Side-chain swaps in a minibinder against a durum wheat pentatricopeptide repeat protein

The target was a pentatricopeptide repeat-containing protein from Triticum turgidum subsp. durum, possibly a single domain of it.

Target sequence: MSMLEMGRQVHAHSLKNITDKDAAMTNALLTMYSDCGCIDDAWRVFESNDIVDVISYNSMILALGQHAQPKEAAELFRQMKFSGLIPDEQTR

Starting binder, 68 residues: SRRAATARMLRRIIRLLRSPSGPRLAILKRQLRAGGIPPGEQREIASSVERSYRESQRELRRKLRAVE

This is the structural model for those sequences.
Amino acid sequence: MSMLEMGRQVHAHSLKNITDKDAAMTNALLTMYSDCGCIDDAWRVFESNDIVDVISYNSMILALGQHAQPKEAAELFRQMKFSGLIPDEQTR
Amino acid sequence: SRRAATARMLRRIIRLLRSPSGPRLAILKRQLRAGGIPPGEQREIASSVERSYRESQRELRRKLRAVE
Repeated sequence: MSMLEMGRQVHAHSLKNITDKDAAMTNALLTMYSDCGCIDDAWRVFESNDIVDVISYNSMILALGQHAQPKEAAELFRQMKFSGLIPDEQTR
Repeated sequence: SRRAATARMLRRIIRLLRSPSGPRLAILKRQLRAGGIPPGEQREIASSVERSYRESQRELRRKLRAVE
């Protein structure tokens, strides 16, 4: 079974059998779509998710890096900081 | 049952996502550097991403335990 098929099955399972729409499930979907080269599907998952937190942002940031979009990744990181979702790193 | 199907799906997800964040993170770091992103911000982004990936793995395993 391809990674894309797995991602679509996970997505459909989540919608049908809702255990929780949460950041961990969002991360799984984003990672699977990113690994398949489906950056547009990854964006769709990210934008349609009502639960927007540090994990969701960072999953999409990682996906953007894998797809050679570093400026978009940095911009999304800045948006996360502006929204008050502070990175867990204690350097600042 | 629905609970058993959820557990099987979670196990498959966890197995597929246990792939190390290292290669993905290395690609991200290279891309941030190539994109001219300030080095301090590069480190902030990389650290945040790595921590979130570990947290996501822990949460998925917690969900699995809750439905078994």

All structures and binding outcomes described here were predicted by computation, and none was measured.

The first candidate, Q31→I in the binder's second helix, was predicted to perform on par with the starting design, which remained the baseline. Glutamine had rested against target A68 and P70, and isoleucine kept these contacts while also reaching G65. The amide therefore appeared dispensable, although a nonpolar replacement brought no clear benefit.

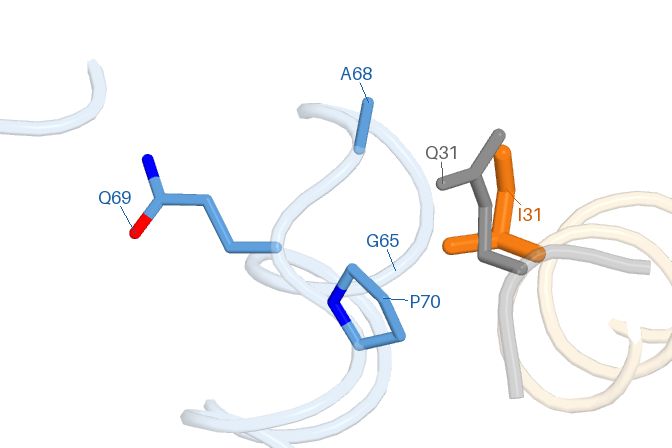
Q31→I beside target G65, A68 and P70, with the old side chain in gray, the new one in orange and target residues in blue. Throughout, dashed lines are the polar contacts of just the one model drawn; the text follows the consensus of the predictions, so the two can differ.

For Q31→F + L32→Y, the predicted outcome was a loss of affinity. Phenylalanine extended position 31's contacts to target G65 and Q66, while tyrosine kept leucine's contact with target P70 and added A73. The wider contact did not explain the loss. Two adjacent rings may have been hard to accommodate, but neither swap was tested alone.

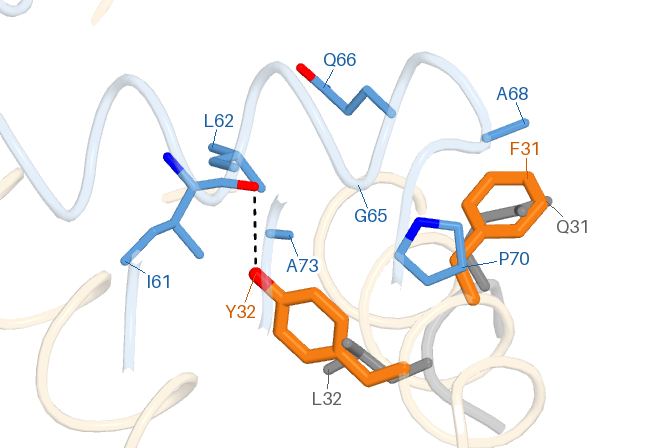
Q31→F + L32→Y, shown with target G65, Q66, A68, P70 and A73.

In silico, A5→S + K63→Y left affinity essentially unaltered. Position 5, in the first helix, made no lasting contact with the target as either residue. In the third helix, tyrosine gave up lysine's salt bridge to target D22 and lay against D22 and M25 instead, so new packing may have offset the lost charge pair.

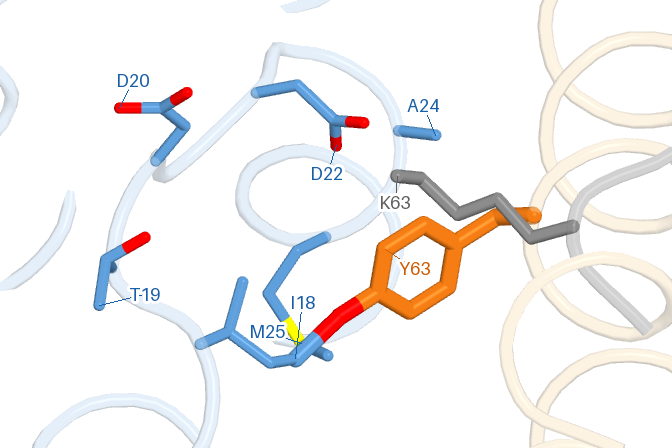
K63→Y near target D22 and M25.

With L17→F, the modelled binder held the target about as well as the baseline. This first-helix leucine had touched target A28 and T31, and phenylalanine added M32. The largely nonpolar patch evidently had room for a ring but did not reward it, and leucine was retained.

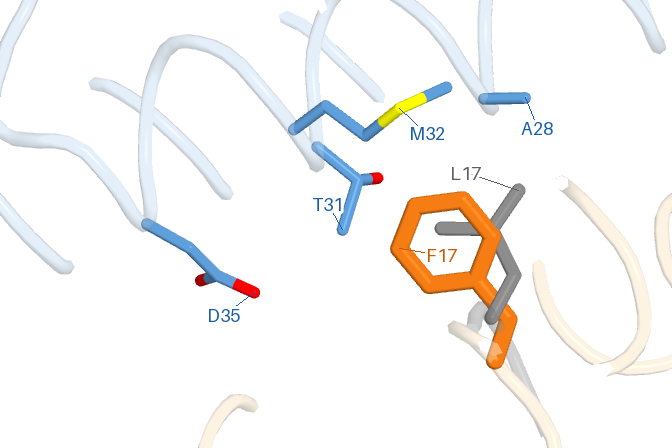
L17→F against target A28, T31 and M32.

The S48→H candidate was predicted to perform worse than the baseline. Serine, in the third helix, had hydrogen-bonded to target N58 through both side chain and backbone. Histidine kept the backbone bond and leaned on target F77, but the side-chain bond disappeared, as did the bond from binder S52 to N58. The larger ring probably disturbed a polar arrangement suited to small hydroxyl side chains.

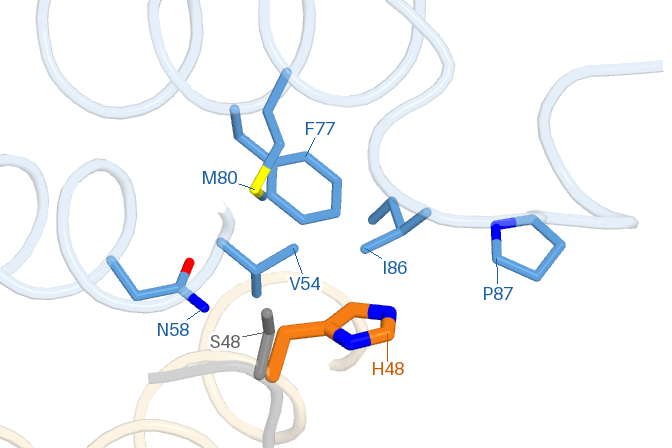
S48→H beside target N58 and F77.

The prediction for R51→Q was no appreciable change in affinity. Arginine, also in the third helix, had formed a salt bridge with target D88, whereas glutamine found no stable partner. That bridge apparently contributed little, as is common for charge pairs that compete with water.

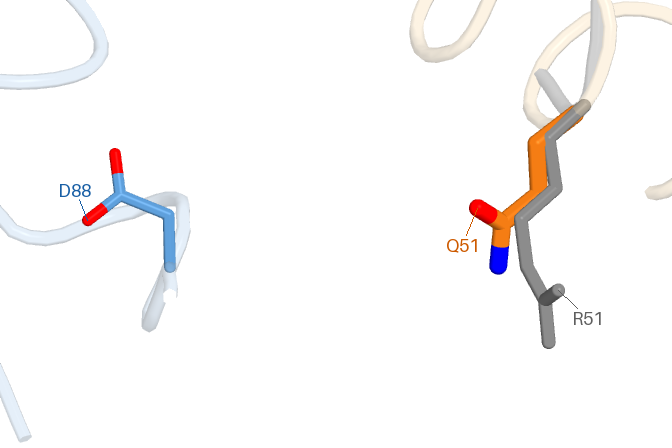
R51→Q near target D88.

By computation, R12→L neither raised nor lowered affinity noticeably. Both side chains packed against target M6 from the first helix, although binder M9 lost touch with target Q9. Arginine's hydrocarbon stem, which leucine can imitate, seemed to matter more here than its charge.

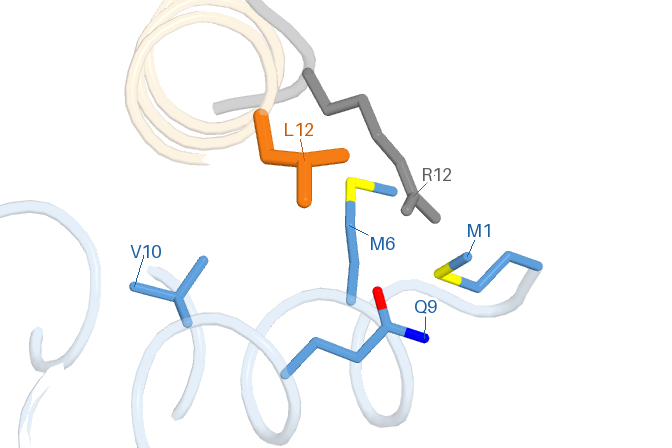
R12→L beside target M6 and Q9.

Swapping in E59→M gave a binder predicted to be stronger. The third-helix glutamate had touched target A24 while sitting close to the like charge of target D22. Methionine kept the A24 contact without that charge, and binder R24 gained a contact with target T31. Relief of repulsion was the likeliest explanation, and this candidate became the baseline.

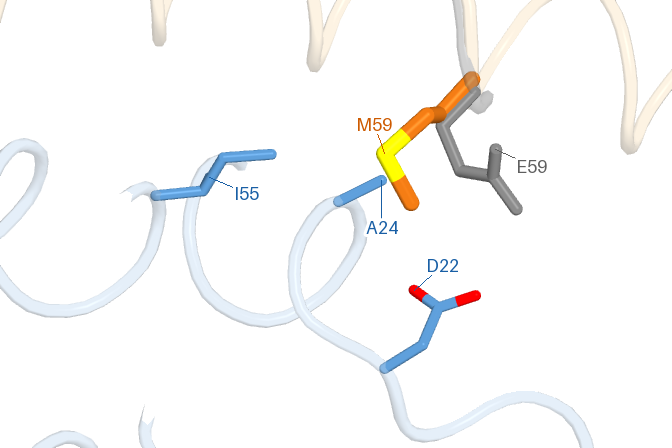
E59→M near target D22 and A24.

Against the target, L32→N + L60→V fell below the new baseline in the prediction. The leucines, in the second and third helices, had packed against target P70 and A24 respectively. Polar asparagine and shorter valine only grazed those partners. Both swaps thinned nonpolar contact, a plausible cause of the loss, though their shares could not be separated.

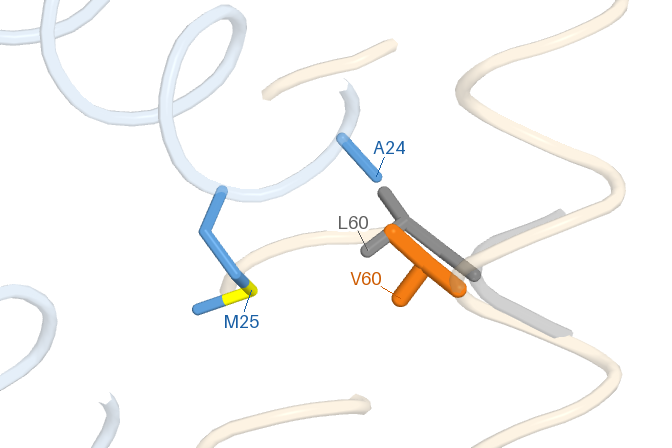
L60→V near target A24 and M25.

For T6→E + L25→M, the computed outcome was a gain of affinity. Glutamate, in the first helix, made less contact with target H13 than threonine had, and second-helix position 25 only brushed target L62 before and after. These contacts did not explain the gain. Elsewhere, binder L16, L17 and I27 picked up target T31, N27 and Q66 respectively, suggesting that the helices had settled differently. Neither swap could be credited alone, and both joined E59→M in the baseline.

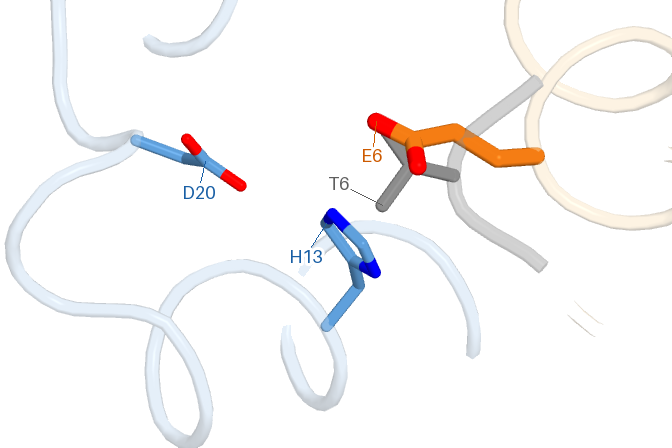
T6→E near target H13 and D20.

In silico, P23→R made no real difference to affinity. Neither residue engaged the target consistently from this early position in the second helix. Although acidic target D35 lay in the vicinity, the added positive charge formed no lasting pair with it, and proline stayed.

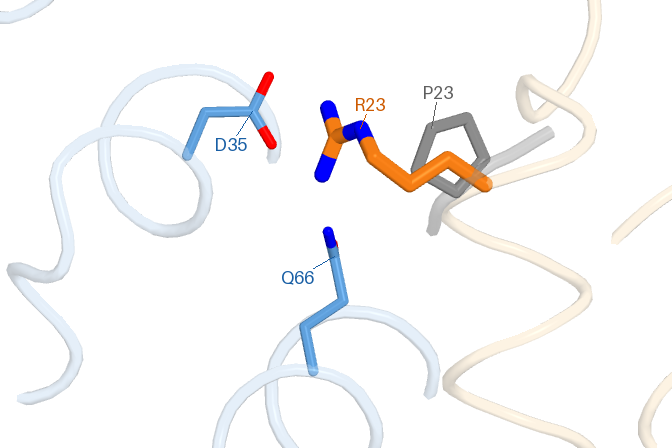
P23→R, shown with target D35 and Q66.

With R12→Y + L32→W, the modelled binder was much weaker. Tyrosine touched target M3 as well as M6, and tryptophan remained on target P70. However, binder I27 and I45 lost target Q66 and A74, and binder Y53 lost its hydrogen bond to target N27. The bulky rings may have shifted the helices. This was another loss involving replacement of L32, though always alongside a second swap.

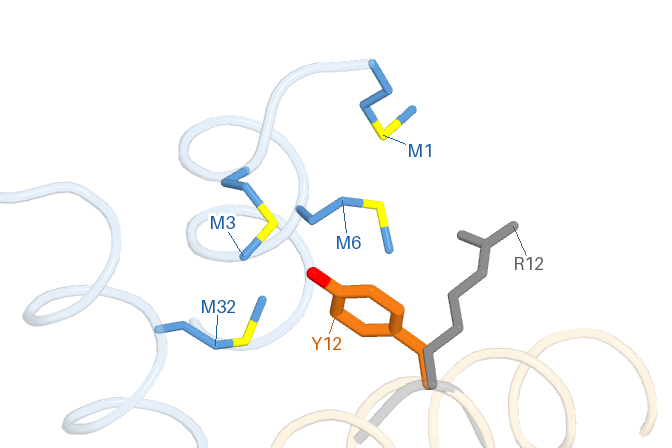
R12→Y beside target M3 and M6.

The I27→A candidate was predicted to match the baseline. Shortening this second-helix side chain removed its packing against target Q66 and left only a glancing contact with G65, while binder K63 gained a salt bridge to target D20. Either the Q66 contact was minor or the new bridge compensated for it. Isoleucine was kept.

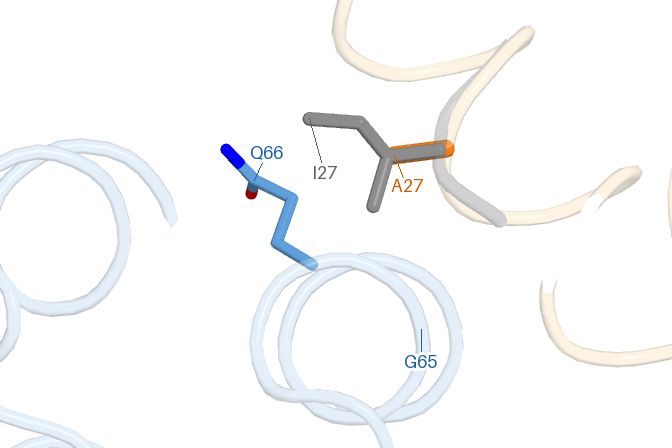
I27→A beside target G65 and Q66.

For E44→Y + K63→I, the prediction was a large loss of affinity. Third-helix E44 had packed on target F77 and paired with target K81; tyrosine kept F77 and reached I86 but lost the salt bridge. Isoleucine traded lysine's bridge to target D22 for contact with target M25. Since the earlier K63→Y candidate had tolerated losing that bridge, suspicion fell more on position 44, although isoleucine could have carried its own cost.

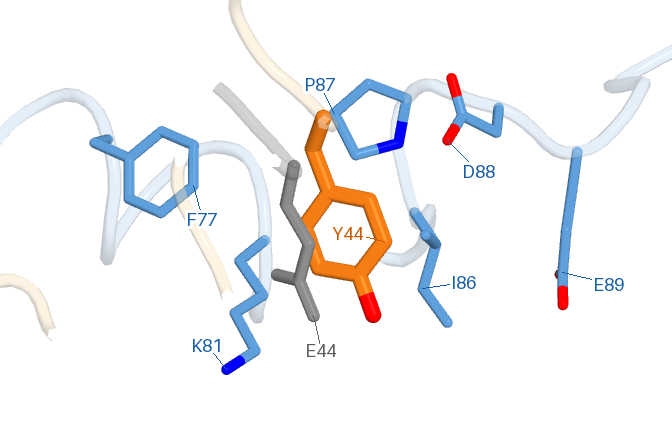
E44→Y, shown with target F77, K81 and I86.

By computation, M25→Q + I45→F lowered affinity. Glutamine lost the binder methionine's faint contact with target L62. Third-helix I45 had sat against target A74 and F77, whereas phenylalanine left A74 and reached N58 and I61. Binder R24 also lost its packing on target L62 and Q66. The ring may have pushed the neighboring helix out of place, but the two swaps were not separated.

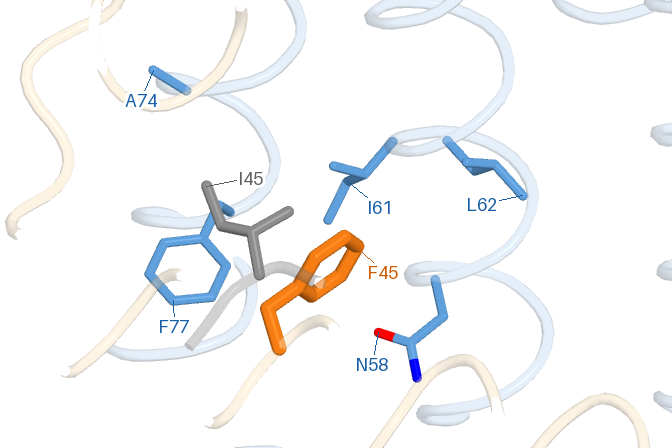
I45→F among target N58, I61, A74 and F77.

Swapping in R12→M + E44→Y yielded a binder expected to be weaker. Methionine preserved the contact with target M6. Tyrosine stayed on target F77 and hydrogen-bonded to the backbone of target E89, but the K81 salt bridge was again absent. Because leucine had been tolerated at position 12 and both E44→Y candidates had declined, losing the glutamate was the more probable cause.

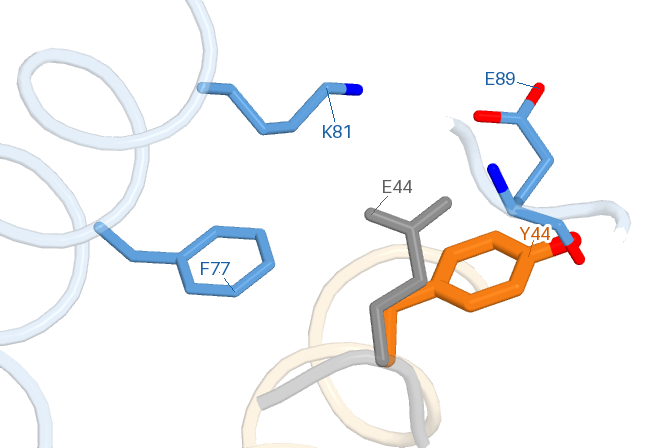
E44→Y near target F77, K81 and E89.

The E41→D candidate performed about as well as the baseline in the prediction. This third-helix glutamate had touched target F77 and formed a salt bridge with target R78. Aspartate, one carbon shorter, held neither contact. Like the bridge from binder R51, this one appeared expendable, though the baseline kept it.

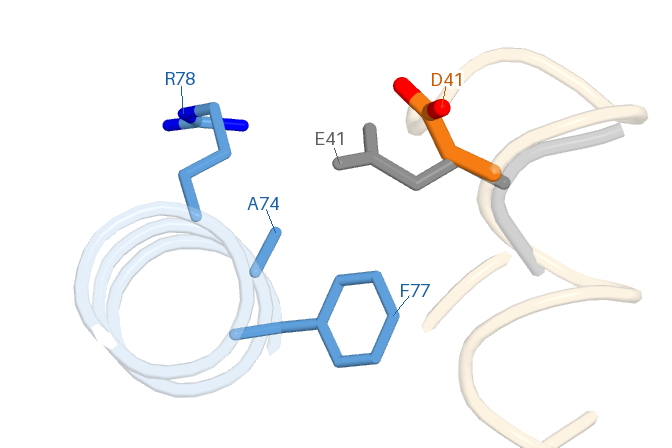
E41→D near target F77 and R78.

The computed outcome for L17→V + L60→R was a steep loss of affinity. Valine kept target A28 and T31 but no longer reached N27, and arginine abandoned leucine's contact with target A24. The hydrogen bond from binder Y53 to target N27 also disappeared. Lost nonpolar packing fitted the earlier L60→V candidate and the tolerance of a larger residue at position 17, but neither swap was isolated.

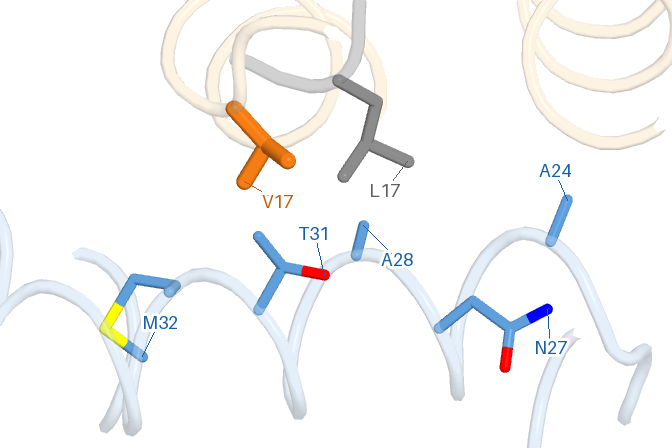
L17→V beside target N27, A28 and T31.

In silico, R24→Q sharply lowered affinity. From the second helix, arginine had packed against target T31, L62 and Q66 and formed a salt bridge with target D35. Shorter, neutral glutamine made only a backbone hydrogen bond to Q66, and binder L16 lost target T31. This single swap indicated that R24 was an anchor, probably through its reach and charge together.

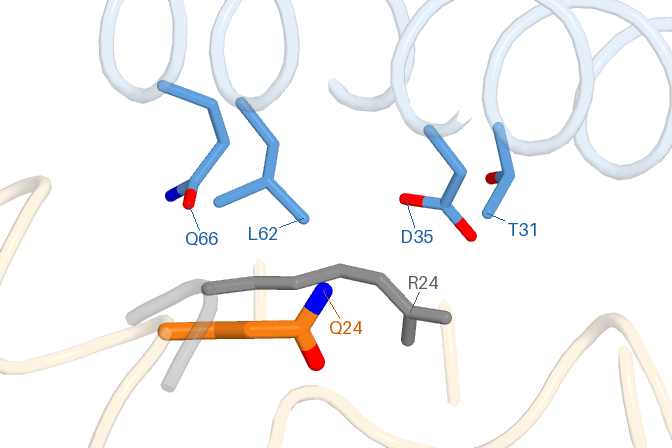
R24→Q among target T31, D35, L62 and Q66.

The best design overall carried T6→E + L25→M + E59→M. It was predicted to bind better than the starting design, with a confidently modelled interface.

Final sequence: SRRAAEARMLRRIIRLLRSPSGPRMAILKRQLRAGGIPPGEQREIASSVERSYRESQRMLRRKLRAVE

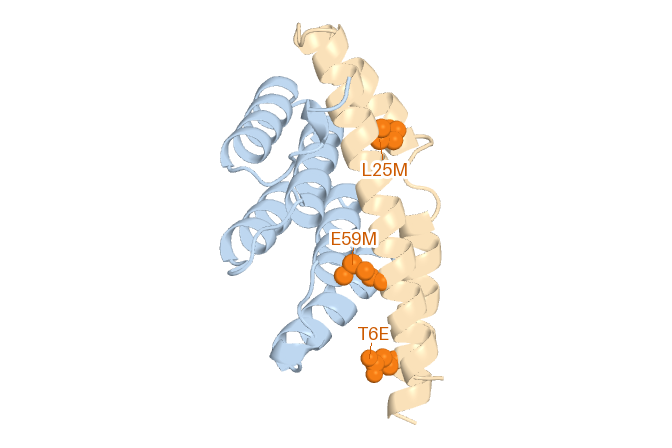
The whole final complex, with the target in pale blue, the binder in pale orange and side chains that differ from the start as orange spheres.

The predictions favored a binder with arginine at position 24, reaching target D35, and a small hydroxyl side chain at position 48, bonding to target N58 alongside binder S52. Near acidic target D22, they preferred uncharged methionine to glutamate at position 59. Paired swaps gave less direct support for glutamate at 44, facing target K81, and for medium-sized nonpolar residues: binder L17 on target A28 and T31, L32 on P70, I45 on A74 and F77, and L60 on A24. Binder E6 and M25 were favored only as a pair.

Binder positions 12, 23, 27, 31, 41, 51 and 63 each accepted at least one replacement with little predicted effect, so not every salt bridge mattered. The predictions argued against shortening and neutralizing R24, putting bulk at 48 or placing an acid at 59, and more tentatively against aromatic rings at 32, 44 and 45 or short or polar replacements for the packing leucines. No candidate that introduced an aromatic ring improved on its baseline, even when the ring touched more of the target.